Biochemist: The target is the bacterial hydroxymethylglutaryl-CoA lyase YngG: MAAQQVEIVEVGPRDGLQNEQTPLSVAQKVELIERLAAVGARRIEAVSFVNPKRVPQMAGAEEVMAEVPRSDAVSYIGLVLNRRGLDRALEAGVDEVNVAIPATDGFSRRNQGCSVDEMSDAFDDIAAAAADAGMPISATVSTAFGCPFDGETDPARVVGVARRAAAAGAVEIALADTIGVGVPHQVADLVGRVREVAAGARLRCHFHNTRNTGYANAHTAVEHGVAVLDASVGGFGGCPFAPGAAGNIATEDLVFQLERTGLPTGIDVTETARTGMWLGSALGTPPTALLGRAGVFPAPHQE

The starting minibinder is: SASVSAFDLFFVFMQAFQNMDDDDDNVEPLREILNLLLETGDPELMDQALEMLERSIADGGDSPALRRLARDVRRKWDRR

Structural biologist: All structures and binding outcomes here are computed predictions, not assay measurements.

Biochemist: Binder Asp8 touches target Ile179 and forms a salt bridge with Arg211. Tighter or looser binding after Asp8→Lys?

Structural biologist: Far looser, the prediction says. No reliable pose emerges, but lysine probably replaces attraction to the target's arginine with repulsion.

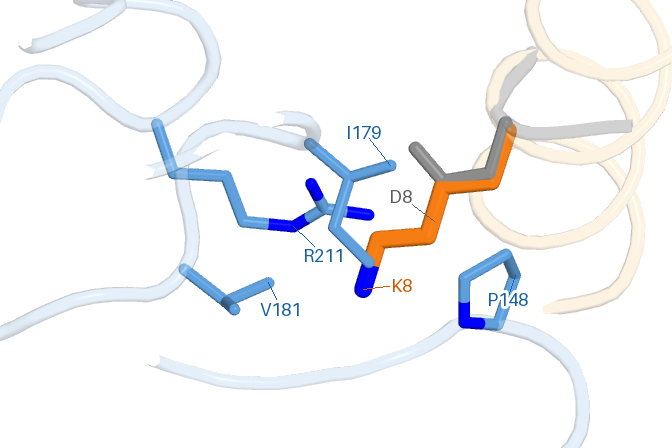
Asp8→Lys is overlaid on the earlier pose near target Ile179 and Arg211, with the old side chain gray, the new orange and target residues blue. The close-ups each come from a single predicted structure, whose polar contacts are dashed; the text follows the consensus of the predictions, so the two can differ.

Biochemist: Binder Val12 contacts target Phe107 and Phe149; Met14, target Asn19, Cys239 and Pro240; Asn19, target Asn111; and Asp21, target Arg84. What affinity change is expected for Val12→Tyr, Met14→Gly, Asn19→Tyr and Asp21→Glu?

Structural biologist: A predicted decrease. Both tyrosines find contacts and Glu21 keeps the salt bridge, but Gly14 has no stable partner. Lost packing or a floppier helix may outweigh the gains.

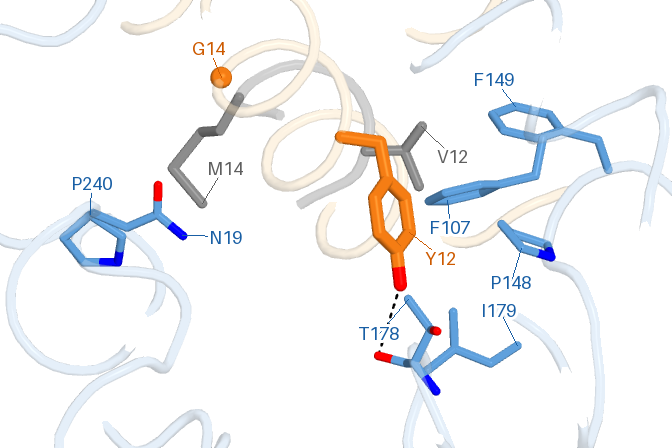
Val12→Tyr and Met14→Gly appear with target Phe107, Thr178 and Pro240.

Biochemist: Binder Leu9 and Ser56 graze target Phe149 and Arg54, respectively. Is binding enhanced by Leu9→Phe with Ser56→Lys?

Structural biologist: No, predicted binding is greatly diminished. Without a trustworthy pose, crowding and charge repulsion are only guesses.

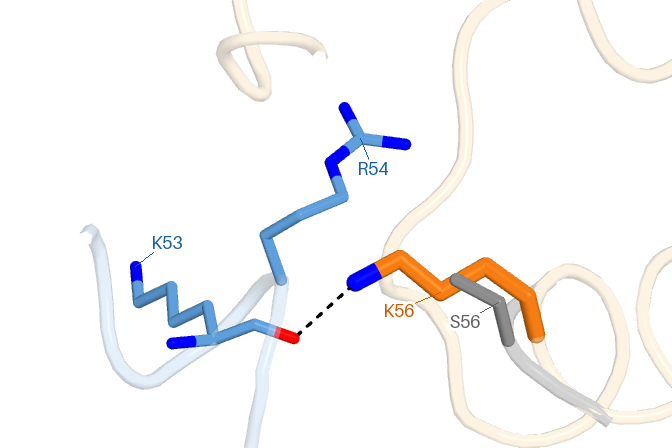
Ser56→Lys is shown with target Lys53 and Arg54.

Biochemist: Gly60, in a binder loop, has no lasting target contact. Does Gly60→Asn make the binder stickier?

Structural biologist: Yes, stickier in the model, making this the running best. Asn60 rests against target Lys53 and hydrogen-bonds to its backbone, probably anchoring the loop.

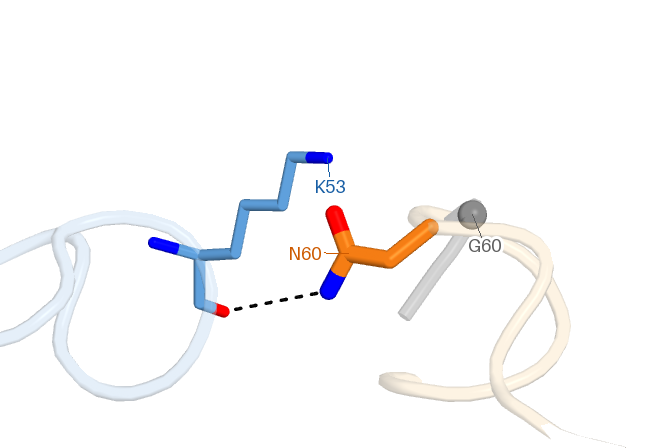
Gly60→Asn sits beside target Lys53.

Biochemist: Binder Met14 touches target Asn19 and Pro240; Asp22, target Asn51 and Lys53; Glu32, target Arg110; and Met52, nothing consistently. Do Met14→His, Asp22→Glu, Glu32→Asp and Met52→Phe strengthen or weaken the complex?

Structural biologist: They strengthen the modelled complex, and all carry forward. His14 and Asp32 retain target Pro240 and Arg110, while Glu22 largely disengages. Phe52, on helix 3, gains aromatic packing against target Phe241, a plausible contributor that is not isolated here.

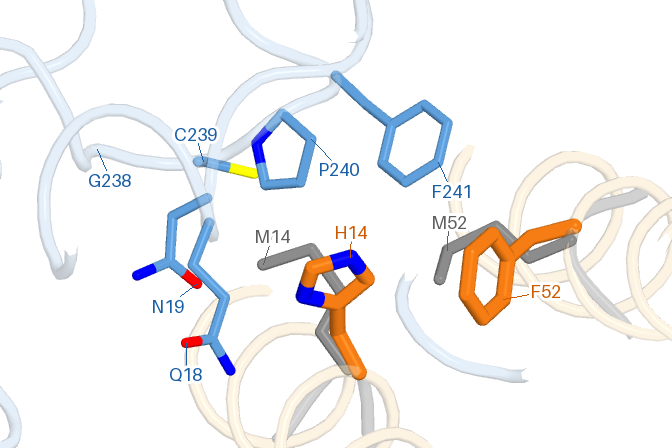
Met14→His and Met52→Phe appear with target Pro240 and Phe241.

Biochemist: Binder Val12 lies against target Phe107 and Phe149, while Leu66 brushes target Arg54. Tighter or looser after Val12→Ala and Leu66→Phe?

Structural biologist: Tighter, by prediction, so both stay. Ala12 keeps target Phe149 and makes a backbone hydrogen bond to Asn111, while Phe66, on helix 4, meets target Arg54. A closer helix fit or a ring against arginine's positive charge could explain it.

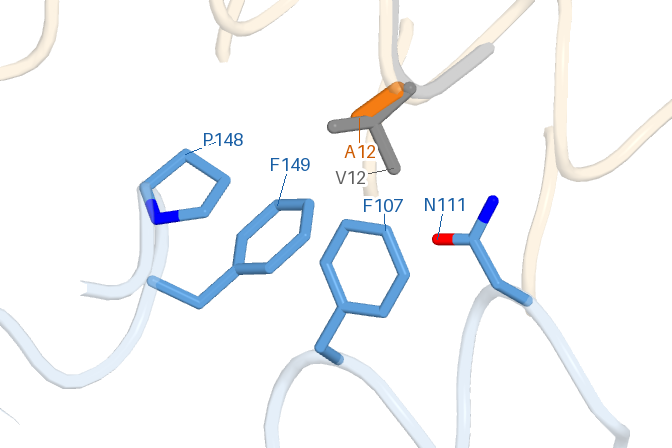
Val12→Ala is shown among target Phe107, Asn111 and Phe149.

Biochemist: Binder Phe10 contacts target Cys239 and Phe241, and Ala16 contacts target Asn111. What affinity change is expected for Phe10→Glu with Ala16→Gly?

Structural biologist: A large predicted decrease. Glu10 retains only target Phe241, and binder Phe11 loses target His208. Charge beside a nonpolar patch may be costly, and glycine may destabilize helix 1.

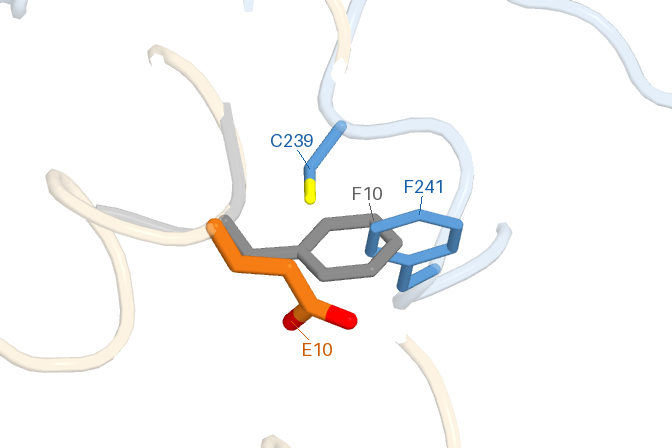
Phe10→Glu appears beside target Cys239 and Phe241.

Biochemist: Binder Phe11 touches target Thr178 and His208; Asn19, target Leu81 and Asn111; Asp21, target Asn82 and Arg84; and Asp32, target Arg110. Is binding enhanced by Phe11→Leu, Asn19→Gln, Asp21→Asn and Asp32→Glu?

Structural biologist: No, computed binding is diminished. Leu11 shifts to target Cys239, and Glu32 keeps its salt bridge. Binder positions 19 and 21 lose hydrogen bonds, and 21 its salt bridge, which may account for the decline.

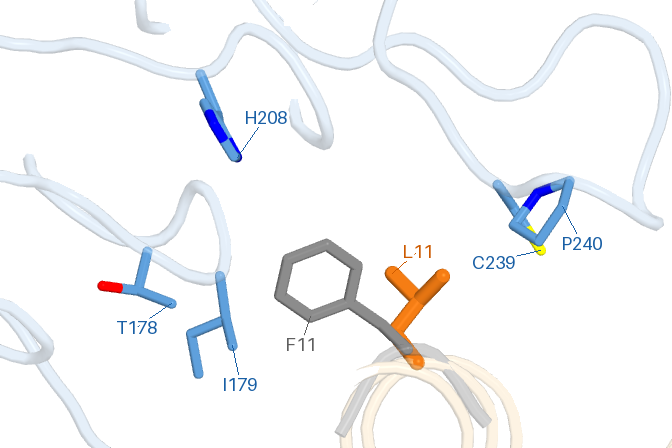
Phe11→Leu is drawn with target Thr178, His208 and Cys239.

Biochemist: Binder Val4 skims target Pro148, and Phe10 meets target Cys239 and Phe241. Do Val4→Tyr and Phe10→Ala make the binder stickier?

Structural biologist: Yes, predicted stickier, giving a new running best. Tyr4 lies against target Phe149, while binder Phe13 and His14 join Ala10 around target Phe241. The added ring may help, as may the room alanine leaves its neighbors.

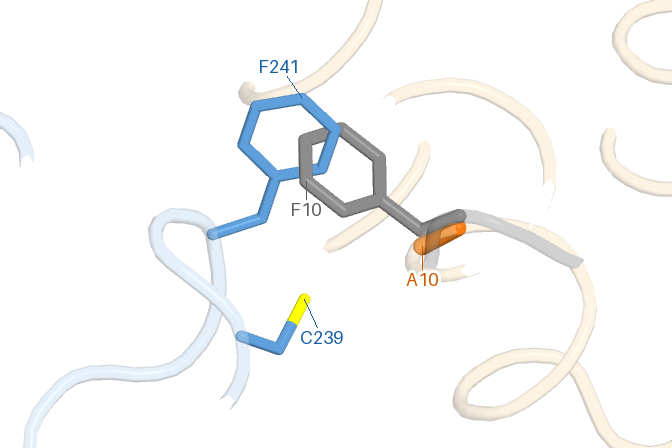
Phe10→Ala appears beside target Cys239 and Phe241.

Biochemist: Binder Phe11 contacts target Thr178 and His208, and Phe13 contacts target Phe241. Do Phe11→Asp and Phe13→Val strengthen or weaken the complex?

Structural biologist: They weaken it in the prediction. Asp11 touches target Cys239 instead, and Val13 loses contact. Reduced nonpolar packing and the cost of burying a charge are plausible causes.

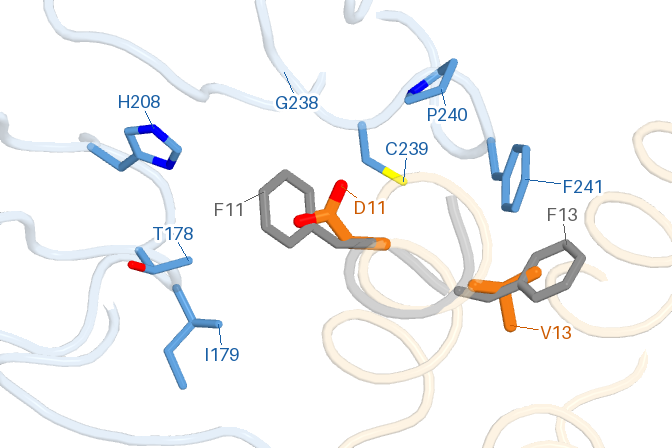
Phe11→Asp and Phe13→Val are shown with target His208, Cys239 and Phe241.

Biochemist: With binder Phe11 still against target Thr178 and His208, is binding tighter or looser after Phe11→Leu alone?

Structural biologist: Neither, really, as modelled, so Phe11 stays. Leucine's contact with target Cys239 apparently compensates. That suggests the earlier design containing Leu11 suffers from its other mutations, although the backgrounds differ.

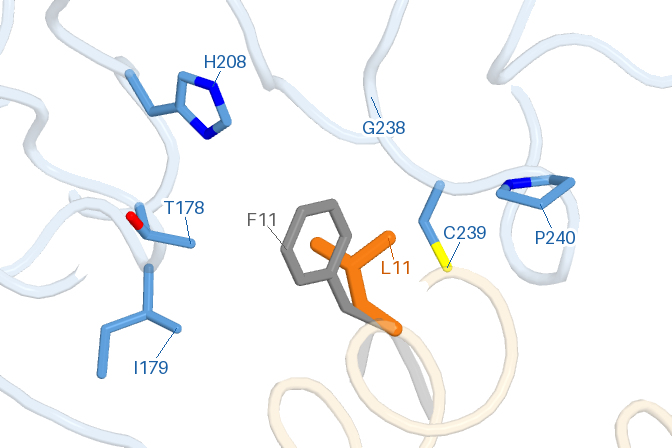
Phe11→Leu appears among target Thr178, His208 and Cys239.

Biochemist: Binder Ala12 touches target Phe149; Glu22, target Asn51; and both Gln48 and Ala49, target Phe241. What affinity change is expected for Ala12→Val, Glu22→Met, Gln48→Phe and Ala49→Met?

Structural biologist: A large computed decrease. All four keep their partners, but binder Phe11 loses target Thr178 and Phe13 loses target Phe241. The extra bulk may displace helix 1.

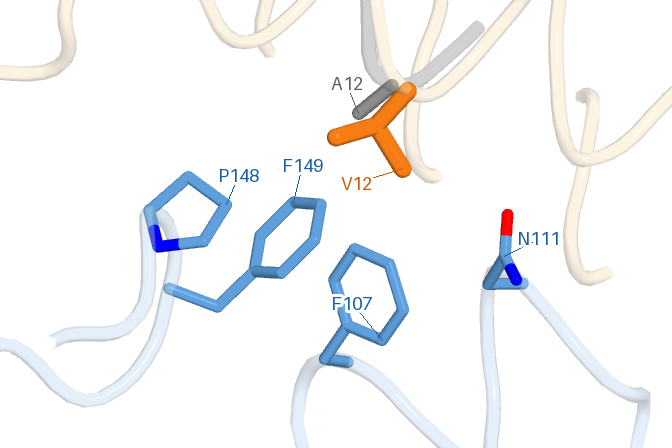
Ala12→Val is drawn with target Phe107 and Phe149.

Biochemist: Binder Ala16 and Asn19 hydrogen-bond to target Asn111, the latter also to Gln112. Binder Ile33 touches target Arg110 and Phe149, while Gly61 lacks a partner. Is binding enhanced by Ala16→Arg, Asn19→Asp, Ile33→Val and Gly61→Arg?

Structural biologist: No, predicted binding is sharply diminished. Val33 keeps its contacts, but those hydrogen bonds vanish, and the new arginines approach target Arg110 and Arg54. Lost bonds and repulsion could both contribute.

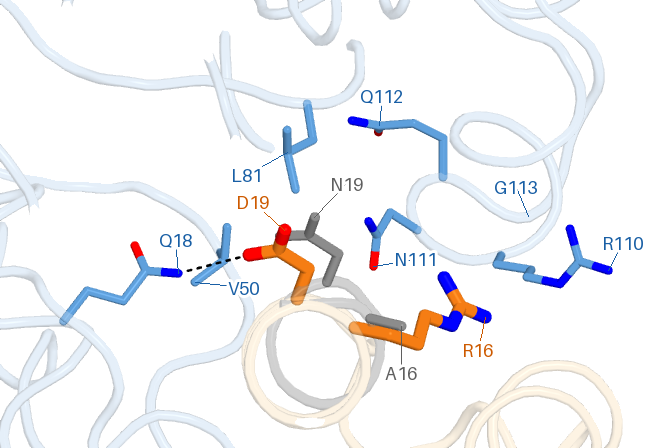
Asn19→Asp and Ala16→Arg appear with target Arg110, Asn111 and Gln112.

Biochemist: Binder Ala10 touches target Phe241, and Gln15 hydrogen-bonds to target Asn19. Do Ala10→Val and Gln15→Ser make the binder stickier?

Structural biologist: No, about equally sticky by prediction, and the running best stands. Val10 keeps the contact and Ser15 bonds to target Asn111 instead, seemingly an even trade.

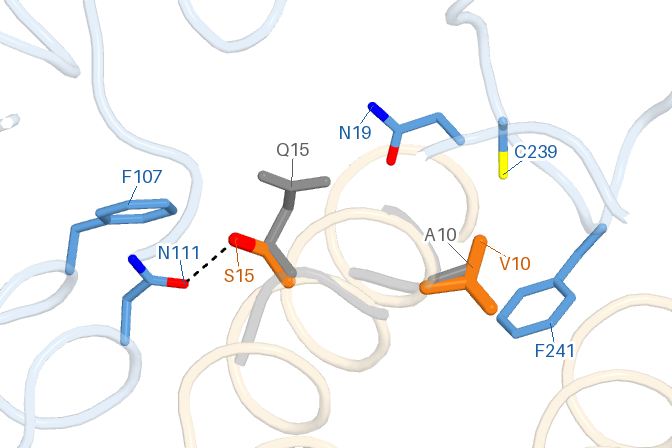
Gln15→Ser and Ala10→Val are shown with target Asn19, Asn111 and Phe241.

Biochemist: Binder Phe7 nestles among target Thr210, Cys239, Ala242 and Ala245, and binder Gln18 hydrogen-bonds to target Gln18. Binder Pro29 and Ala49 touch target Arg110 and Phe241, respectively. Do Phe7→Val, Gln18→Met, Pro29→Tyr and Ala49→Trp strengthen or weaken the complex?

Structural biologist: They greatly weaken the modelled complex. Tyr29 keeps its partner, but Val7 reaches only target Gly244 and Ala245, Met18 loses the hydrogen bonds, and Trp49 merely grazes target Phe241. Any of these losses might matter.

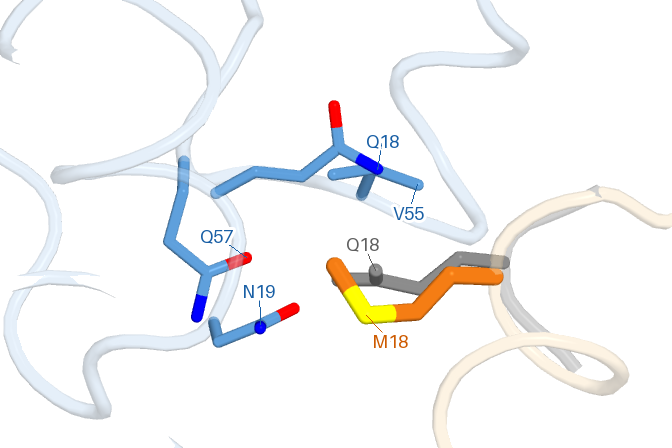
Gln18→Met appears beside target Gln18 and Val55.

Biochemist: Which design is best overall?

Structural biologist: The one carrying Val4→Tyr, Phe10→Ala, Val12→Ala, Met14→His, Asp22→Glu, Glu32→Asp, Met52→Phe, Gly60→Asn and Leu66→Phe. It has a confidently modelled interface and is predicted to bind far better than the start: SASYSAFDLAFAFHQAFQNMDEDDDNVEPLRDILNLLLETGDPELMDQALEFLERSIADNGDSPAFRRLARDVRRKWDRR

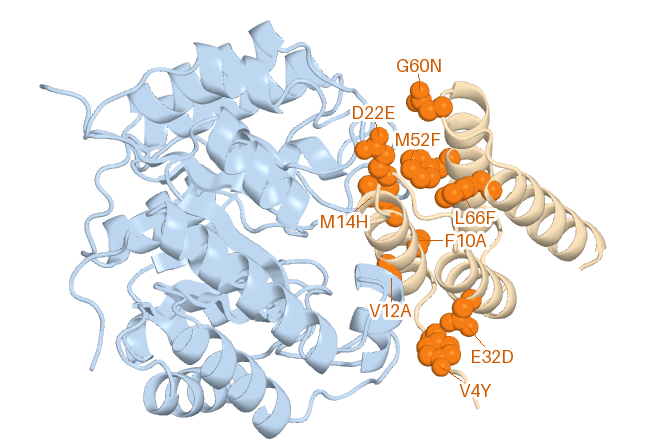
The whole complex shows the target in pale blue and the binder in pale orange, with side chains changed from the start as orange spheres.

Biochemist: What does this target want from a binder?

Structural biologist: The predictions favor an acidic residue at binder position 8, facing target Arg211, and asparagine at 60, bonding to target Lys53's backbone. Position 11 accepts nonpolar phenylalanine or leucine. Single mutations support these points.

The rest is inferred from combined mutations. The predictions favor aromatic rings at binder position 7 near target Cys239, 4 against target Phe149, 13 and 52 around target Phe241, and 66 against target Arg54. They also favor small nonpolar residues at binder positions 10 and 12, hydrogen-bonding amides at 18 and 19, and acids at 21 and 32. They disfavor positive charges beside the target's arginines, acids at 10 or 11, glycine in helix 1, and extra bulk at 12 or 49.